# Fitting a minibinder to a helical surface of TonB

A binder for this site on the energy transducer TonB from Empedobacter has to cover greasy side chains that lie among charged ones. Covering nonpolar surface is generally favorable, but taking water away from a lysine or glutamate is costly unless the binder supplies a polar partner. Every structure and every change in binding described here comes from computation, not experiment.

Target sequence: MKRLILISGIFLSQFLFAQKIYTKNQVDKEPTFSACNNRIDEQCFSKKLISELTKKLSDFLVTLPKGVYKSTINFTINEDGKFTNYKYSGNKKLGEESVNALKIIMLKQEKNKVKVIPANIKGKAVKMSYSLPVNIKIDA

Starting binder, 89 residues: DDEDELRFAYRRYVRIIERAVRRLPGVSEREKRRLIRRYRRRLRRRYRRLIRELREDDDDDDDDELRDLLIISLGNVFEIQLEVIEEIV

This is the structural model for those sequences.
């Protein structure tokens, strides 16, 4: 059942690509976490997102051979605050695990205390594309 | 159940890792034991975190989805370890 739903979700996602997806320069308010409410720090969303991701990645990172690993994770933040359309570029292992980790974190936003407030234009929630660089250097 | 599936994946990955180390040509038995302990410990640490996360999810009609994501996460560590082992020679 869930495997069939995933296949159907892929087809449905293709159908949904007809909807407008904005960039950060096109919205009145960027997405944020509800826990960031009342903060003046414009970077609260990105800092918390990286922090949560880094915590999930910690024991994966210790398995990596020495080297430099760079990946950029791209996704859409929907009108309901859910993340969709995950893609990555760059290092395969880092990108795959980072996408998987984000999916786990965002699966239950309220339970995981990462409730997202979506972007809006004039008070109306909109879809927005987001790009998250992940850069890791393993020295030892 | 969901814990059983994660545990079965973990046990399978451990067996594969141990077999891959045992097959290494030109590696002493002492070094093989050291490598097995290292890689098993890393995989076990990941597994323990993932199983704890599954157990802490106490209200979830989507237990199957979380389980599947956690199995993928375990597999990602396993694949790195296997690649590293296969390149020792």
């Amino acid at each position: 059942m869930k495997r069939l739903i995933l296949i159907s979700g892929i087809f449905l996602s293709q159908f949904l690509f007809a909807q407008k997806i904005y960039t950060k320069n096109q919205v009145d308010k960027e997405p944020t976490f509800s826990a960031c409410n009342n903060r003046i720090d414009e970077q609260c969303f990105s800092k918390k997102l990286i922090s949560e991701l880094t915590k999930k990645l910690s024991d994966f990172l210790v398995t990596l051979p020495k080297g430099v690993y760079k990946s950029t994770i791209n996704f859409t933040i929907n009108e309901d605050g859910k993340f969709t359309n995950y893609k990555y570029s760059g290092n395969k292992k880092l990108g795959e695990e980072s996408v998987n980790a984000l999916k786990i974190i965002m699966l239950k936003q309220e339970k995981n205390k990462v409730k997202v407030i979506p972007a809006n234009i004039k008070g109306k929630a909109v879809k927005m594309s987001y790009s998250l660089p992940v850069n890791i250097k393993i020295d030892a | 159940d969901d814990e059983d599936e994660l545990r079965f994946a973990y046990r399978r990955y451990v067996r594969i890792i141990e077999r891959a180390v045992r097959r290494l040509p030109g590696v002493s038995e002492r070094e093989k034991r050291r490598l097995i302990r290292r890689y098993r410990r890393r995989l076990r640490r990941r597994y323990r975190r993932l199983i704890r996360e599954l157990r802490e999810d106490d209200d979830d009609d989507d237990d199957d989805e979380l389980r599947d994501l956690l199995i993928i996460s375990l597999g990602n560590v396993f694949e790195i370890q296997l690649e590293v082992i296969e390149e020792i020679v």

The binder meets the target with helix 2, helix 3 and the loop between them. Each trial makes substitutions in the parent, meaning the best design so far, and is judged against it. Both chains have an aspartate at position 59, so take care to keep them apart.

## Helix 3 and the acidic loop

Trial 1 combines Asp59→Gln, Asp62→Trp and Ser73→Asn. In the parent, binder Asp59 makes a backbone hydrogen bond to target Lys108, Asp62 grazes that lysine, and Ser73 hydrogen-bonds to target Glu97. With these substitutions, the binder is expected to bind far less tightly. The model cannot place it reliably on the target, so there are no new contacts to read, and no single substitution can be blamed.

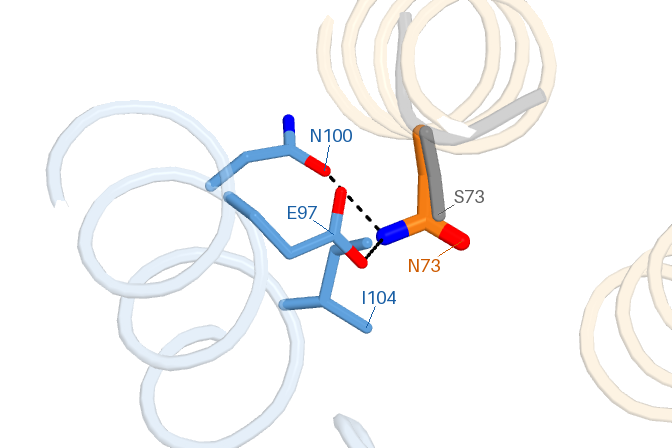
Binder Ser73→Asn near target Glu97, Asn100 and Ile104, with the old side chain in gray, the new one in orange and target residues in blue. These views use one predicted model apiece and draw its polar contacts as dashes; the text counts only contacts that most of the models share.

Trial 2 is Leu69→Tyr. The leucine rests against target Lys103 and Ile104, and its backbone hydrogen-bonds to Asn100. By the model's reckoning, the variant is a weaker binder than the parent. Tyrosine keeps those contacts and also reaches target Leu107, so touching more of the target is no guarantee of improvement. Its rigid ring may fit less comfortably than leucine's branched chain.

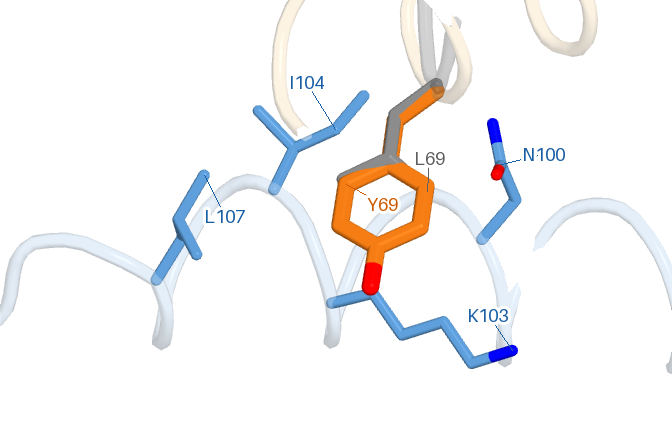
Binder Leu69→Tyr with target Asn100, Lys103, Ile104 and Leu107.

Trial 3 brings together Asp58→Glu, Asn76→Asp and Ile80→Trp. Asp58 skims target Lys111, Asn76 hydrogen-bonds to target Glu97, and Ile80 nestles among target Phe60, Thr63, Leu64 and Lys93. Following these substitutions, the target is predicted to be bound less well than by the parent. Glu58 finds no lasting partner, Asp76 puts negative charge beside Glu97, and Trp80 retains only Thr63 and Lys93. Binder Arg42 and Arg45 gain contacts, but Arg46 and Ser73 lose hydrogen bonds and Val77 leaves target Phe60. Repulsion and excess bulk are both plausible causes.

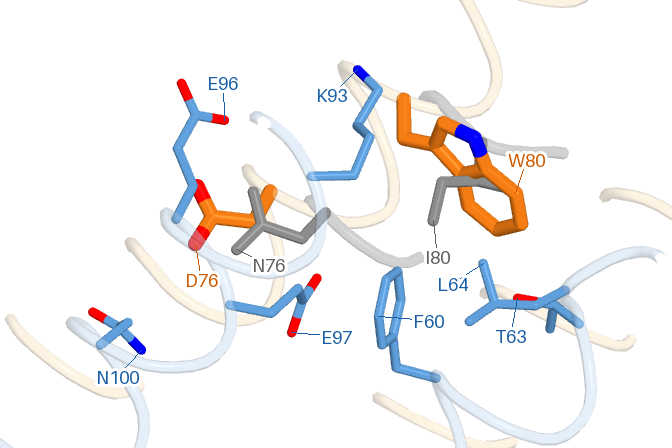
Binder Ile80→Trp and Asn76→Asp with target Phe60, Thr63, Leu64, Lys93, Glu96, Glu97 and Asn100.

Trial 4 makes Asp57→Gln, replacing a loop residue that forms a salt bridge with target Lys111. In the prediction, the variant looks like neither a better nor a worse binder than the parent. Glutamine lies along target Lys108 and Lys111 and hydrogen-bonds to Lys108, perhaps making up for the lost charge pair. A tie is not carried forward, so Asp57 stays.

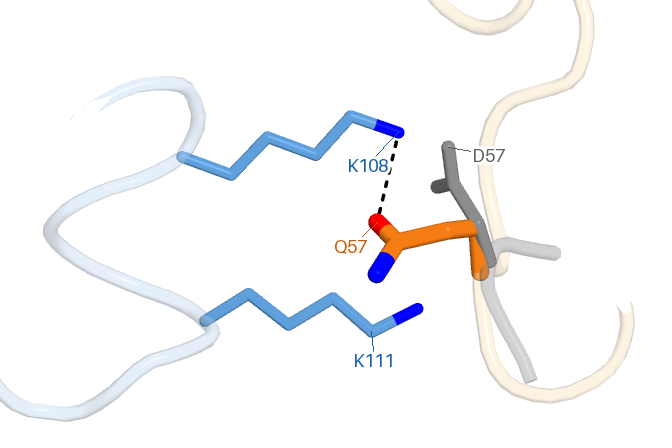
Binder Asp57→Gln with target Lys108 and Lys111.

Trial 5 joins Arg49→Lys, Asp59→Tyr and Leu69→His. Arg49 pairs with the target's Asp59, the binder's Asp59 bonds through its backbone to target Lys108, and Leu69 covers target Lys103 and Ile104. With this set, the binder is expected to bind less tightly. Lys49 preserves the salt bridge and His69 adds a hydrogen bond to target Asn100, while Tyr59 has no stable contact. The cost could lie in the loosened loop or in a polar ring against Ile104.

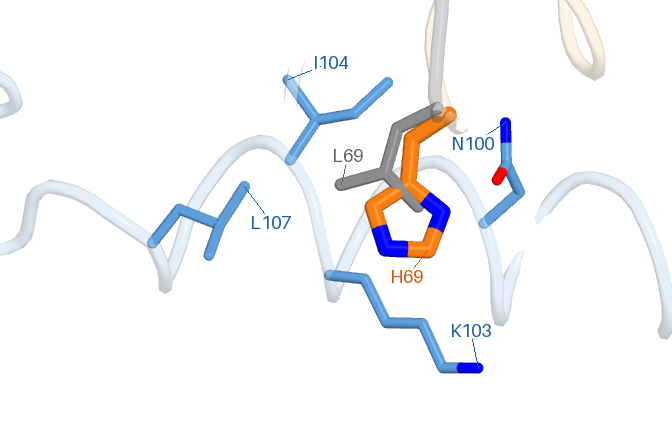
Binder Leu69→His with target Asn100, Lys103, Ile104 and Leu107.

Trial 6, Asp57→Gly, removes the side chain that pairs with target Lys111. By the model's reckoning, this variant is about as good a binder as the parent. Glycine only brushes target Lys108 and Lys111. Together with the glutamine result, this suggests that the salt bridge contributes little, as is common when water competes for both charges.

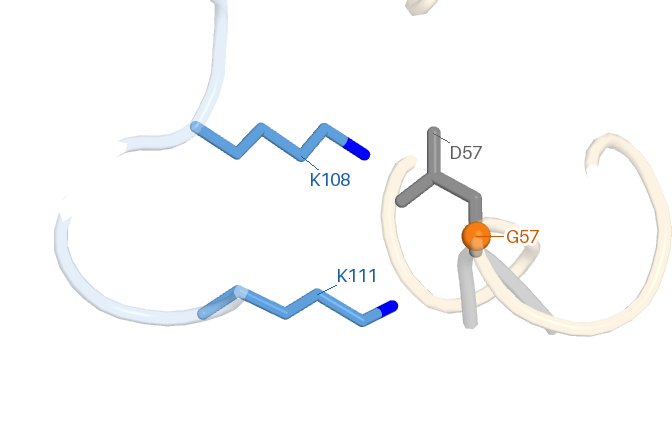
Binder Asp57→Gly with target Lys108 and Lys111.

## Helix 2 and the length of helix 3

Trial 7 is Arg42→Phe, at a helix 2 position that only just reaches target Val62 and Thr63. Following the substitution, the target is predicted to be bound about as well as by the parent. The ring settles against Thr63, but this contact is probably too peripheral to matter.

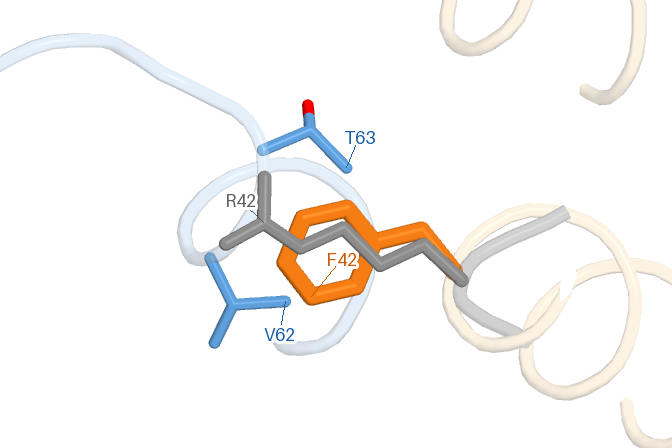
Binder Arg42→Phe with target Val62 and Thr63.

Trial 8 combines Asp59→Glu, Leu69→Tyr and Ile72→Phe. Binder Asp59 has its backbone bond to target Lys108, Leu69 lies over Lys103 and Ile104, and Ile72 leans on target Asn100. In the model, the variant looks like a far worse binder than the parent. No dependable arrangement of the complex emerges. Tyr69 was already unfavorable alone, and a second ring one helical turn away may add crowding, though Glu59 could also contribute.

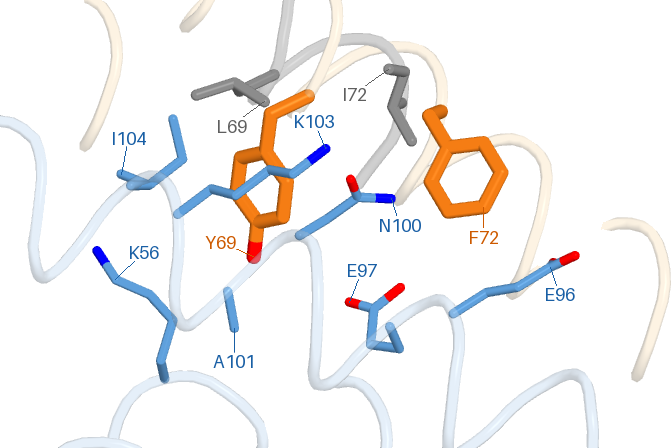
Binder Leu69→Tyr and Ile72→Phe with target Lys56, Glu96, Glu97, Asn100, Ala101, Lys103 and Ile104.

Trial 9 makes Arg42→Lys, Glu53→Arg and Leu69→Ala. Arg42 is at the fringe by target Val62 and Thr63, Glu53 forms a salt bridge with target Lys56, and Leu69 covers Lys103 and Ile104. With these substitutions, the binder is expected to bind much less tightly. Its position on the target is again uncertain. Arg53 would face a like charge and Ala69 would leave nonpolar surface uncovered, and either might explain the loss.

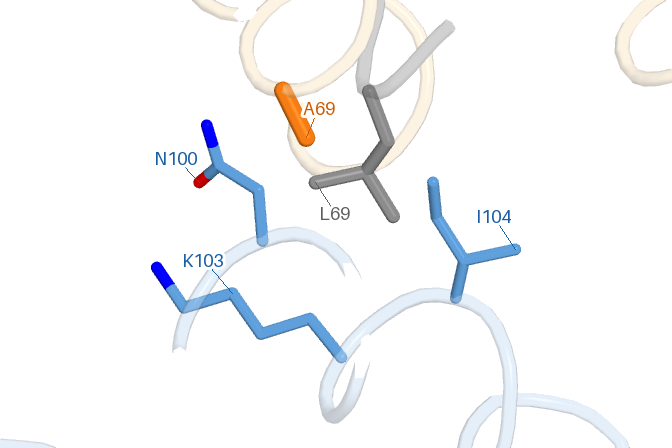
Binder Leu69→Ala with target Asn100, Lys103 and Ile104.

Trial 10 is Ile80→Arg, at the position bordered by target Phe60, Thr63, Leu64 and Lys93. By the model's reckoning, the variant is a weaker binder than the parent. Arginine hydrogen-bonds to the backbone of Thr63 and touches target Pro65, but gives up Phe60, Leu64 and Lys93. Binder Asp62 gains a salt bridge to Lys108, while Ser73 loses Glu97 and Val84 loses Pro65. As with tryptophan, a large side chain seems to shift the seating of helix 3.

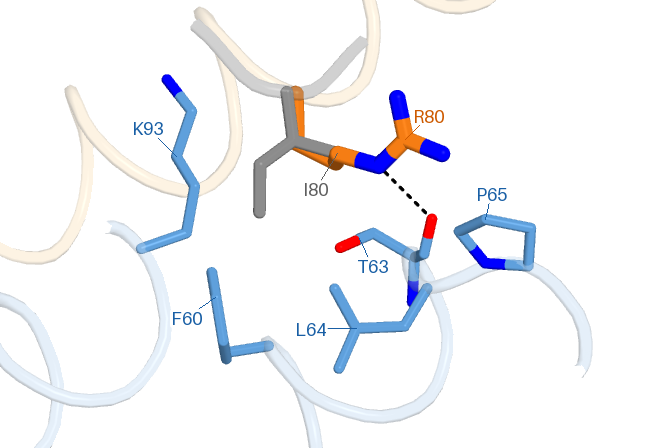
Binder Ile80→Arg with target Phe60, Thr63, Leu64, Pro65 and Lys93.

Trial 11 is Arg46→Pro. The arginine forms salt bridges with target Asp59 and Glu97, lies against that aspartate, and hydrogen-bonds to the backbone of target Lys56. Following the substitution, the target is predicted to be bound better than by the parent, so this variant becomes the new parent. Proline keeps only the close contact with target Asp59, while binder Asn76 now presses against Phe60 and Glu97. Removing a long side chain may let helix 3 settle more snugly. Still, proline usually strains a helix, and the contacts do not fully explain the gain.

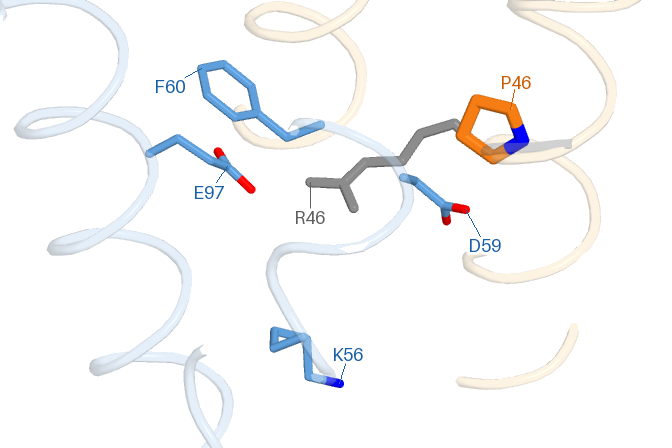
Binder Arg46→Pro with target Lys56, Asp59, Phe60 and Glu97.

Trial 12, Glu65→Trp, alters a helix 3 residue that rests on target Leu107. In the prediction, the variant looks like a far worse binder than the parent. The model finds no convincing placement for it, so the cause is unclear. The indole may be too large here, or the negative charge may be useful near the target's lysines.

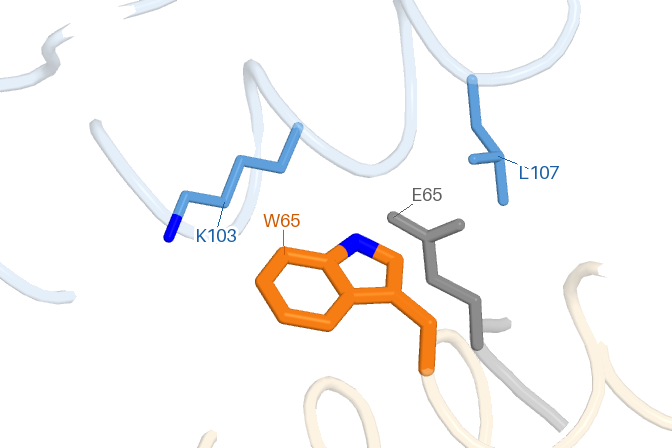
Binder Glu65→Trp with target Lys103 and Leu107.

## Around the target's Asn100, Glu97 and Thr63

Trial 13 combines Arg42→Lys, Ile72→Asn and Ile80→Asn. In this parent Arg42 has no persistent contact, Ile72 leans on target Asn100, and Ile80 sits among Phe60, Thr63, Leu64 and Lys93. With these substitutions, the binder is expected to bind more tightly, and all three are carried forward. Lys42 stays clear of the target. Asn72 adds a hydrogen bond to Asn100, and Asn80 hydrogen-bonds to Thr63 and Lys93, though it sheds nonpolar contacts and binder Asn76 sits less closely against Glu97. The compact amides probably satisfy polar groups that isoleucine could only cover, but none of the three substitutions is tested alone.

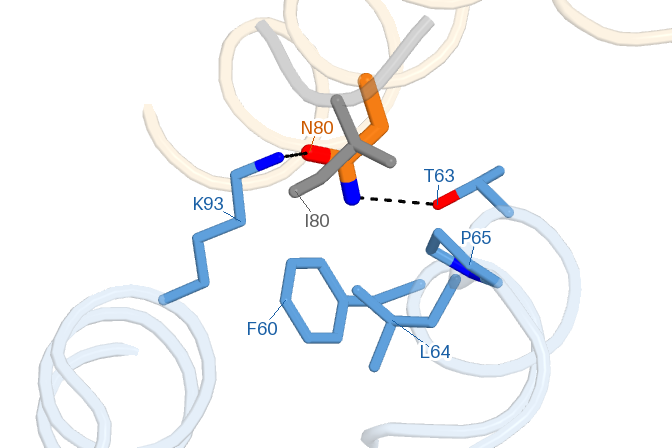
Binder Ile80→Asn with target Phe60, Thr63, Leu64, Pro65 and Lys93.

Trial 14 makes Asn72→Gln, Ser73→Arg and Asn76→His. Asn72 hydrogen-bonds to target Asn100, Ser73 and Asn76 both bond to Glu97, and Asn76 also touches Phe60. By the model's reckoning, the variant is a much weaker binder than the parent. Gln72 and His76 keep their hydrogen bonds, and Arg73 forms a salt bridge with Glu97. However, Arg73 also brings positive charge up against target Lys56, and binder Leu70 loses target Ile104. Enlarging three neighbors at once likely crowds this face of the helix.

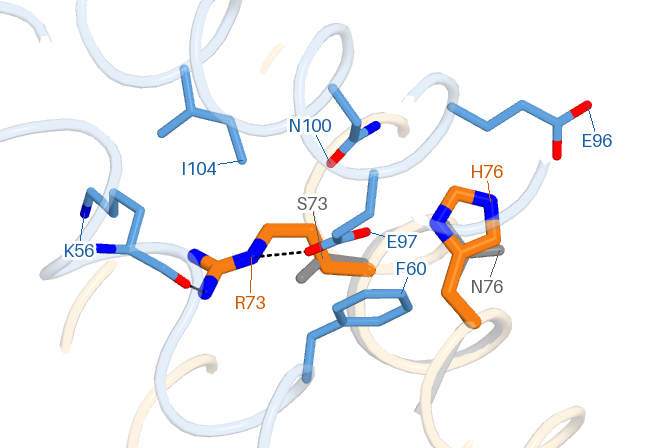
Binder Ser73→Arg and Asn76→His with target Lys56, Phe60, Glu96, Glu97, Asn100 and Ile104.

Trial 15 brings together Glu31→Arg, Arg49→Ser and Val77→Ser. Glu31 has no regular target partner, Arg49 forms a salt bridge with target Asp59, and Val77 touches target Phe60. Following these substitutions, the target is predicted to be bound about as well as by the parent, which is retained. Arg31 also finds no partner, Ser49 hydrogen-bonds to target Asp59, and binder Arg45 takes over the salt bridge. Ser77 shifts to Thr63, joined by binder Gln81, and Asn80 reaches Leu64. Gains and losses appear to balance.

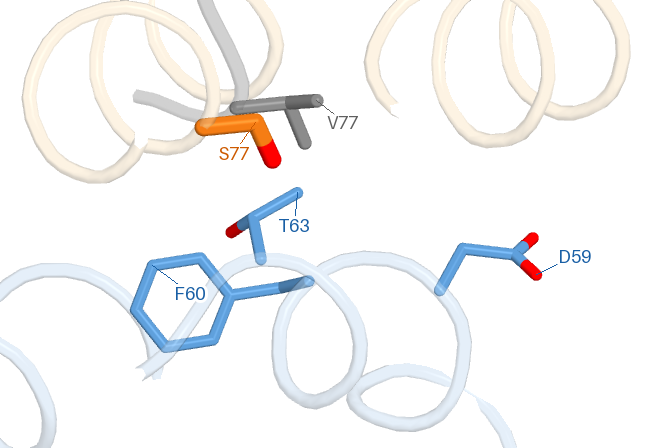
Binder Val77→Ser with target Asp59, Phe60 and Thr63.

Trial 16 is Leu70→Tyr, where the leucine lies against target Ile104. In the model, the variant looks like neither a better nor a worse binder than the parent. Tyrosine keeps that contact, while binder Arg49 eases off target Asp59 and comes near the like charge of Lys56. Position 70 seems to have room for a ring without profiting from one, and leucine stays.

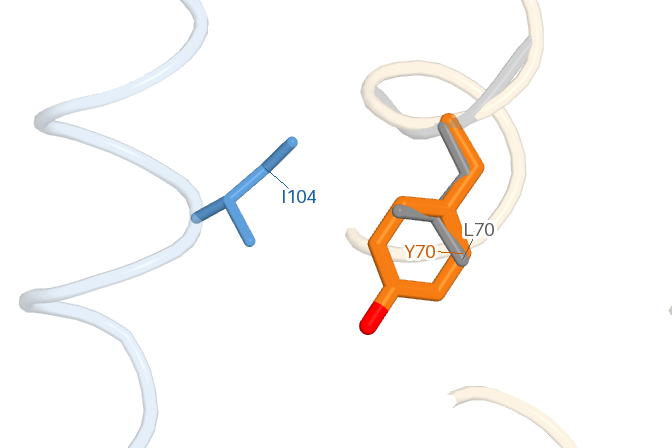
Binder Leu70→Tyr with target Ile104.

Trial 17 combines Arg49→Ser, Val77→Ser and Gln81→Leu. Arg49 pairs with target Asp59, Val77 touches Phe60, and Gln81 only grazes Thr63. With these substitutions, the binder is expected to bind more tightly, and all three are kept. Ser49 and binder Arg45 again engage target Asp59, which Pro46 no longer touches. Ser77 and Leu81 both rest on Thr63, and Asn80 reaches Phe60. Leucine against the threonine's methyl group is a plausible source of the gain, since the same serines gave a tie in trial 15. That variant also carried Arg31, however, so the comparison does not isolate Leu81.

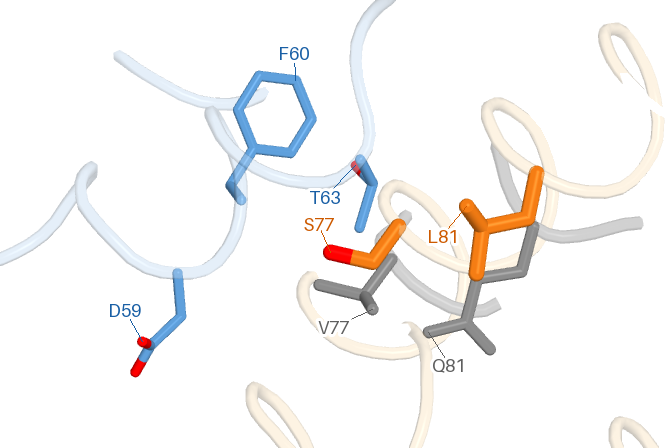
Binder Val77→Ser and Gln81→Leu with target Asp59, Phe60 and Thr63.

## The interface as a whole

The design from trial 17 is the best overall. It carries Arg42→Lys, Arg46→Pro, Arg49→Ser, Ile72→Asn, Val77→Ser, Ile80→Asn and Gln81→Leu. Its interface is modelled with confidence, and it is predicted to bind far better than the starting design.

Final binder: DDEDELRFAYRRYVRIIERAVRRLPGVSEREKRRLIRRYRRKLRRPYRSLIRELREDDDDDDDDELRDLLINSLGNSFENLLEVIEEIV

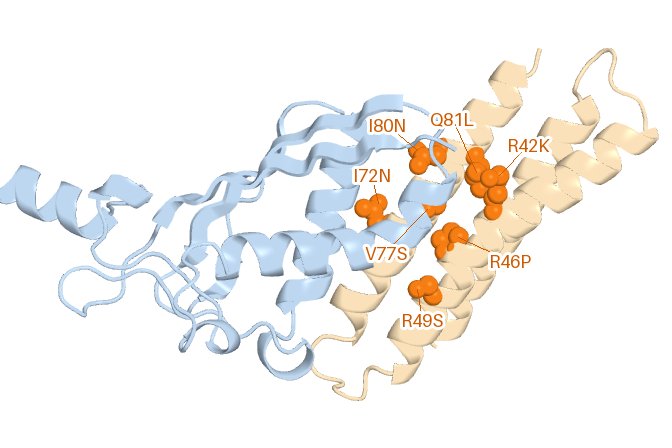
The whole final complex, with the target in pale blue, the binder in pale orange and side chains that differ from the start as orange spheres.

The predictions favor a binder whose helix 3 carries most of the interface, with side chains matched to each stretch of the target. Over target Lys103, Ile104 and Leu107, they favor retaining binder Glu65 and Leu69, with Leu66 alongside and leucine or tyrosine at 70. Along target Asn100, Glu97, Lys93 and Thr63, they favor compact hydrogen-bonding residues: Asn72, Ser73, Asn76 and Asn80. Beyond these, Ser77 and Leu81 cover Thr63, Val84 meets Pro65, and Glu83 pairs with Lys93. Much of this evidence comes from combined substitutions, and positions 66, 83 and 84 are untested.

On helix 2, the predictions favor proline over arginine at 46. In the best model, binder Arg45 and Ser49 attend to target Asp59, and Glu53 to Lys56. The acidic loop faces target Lys108 and Lys111, although the charge at 57 appears dispensable and position 42 is similarly tolerant.

The predictions argue against tryptophan at 65, tyrosine at 69, and large side chains at 80. More tentatively, they discourage other replacements of Leu69 or binder Asp59, added bulk at 72, 73 and 76, and like charges beside target Glu97 or Lys56. On this surface, they favor a close fit over extra contacts made by larger side chains.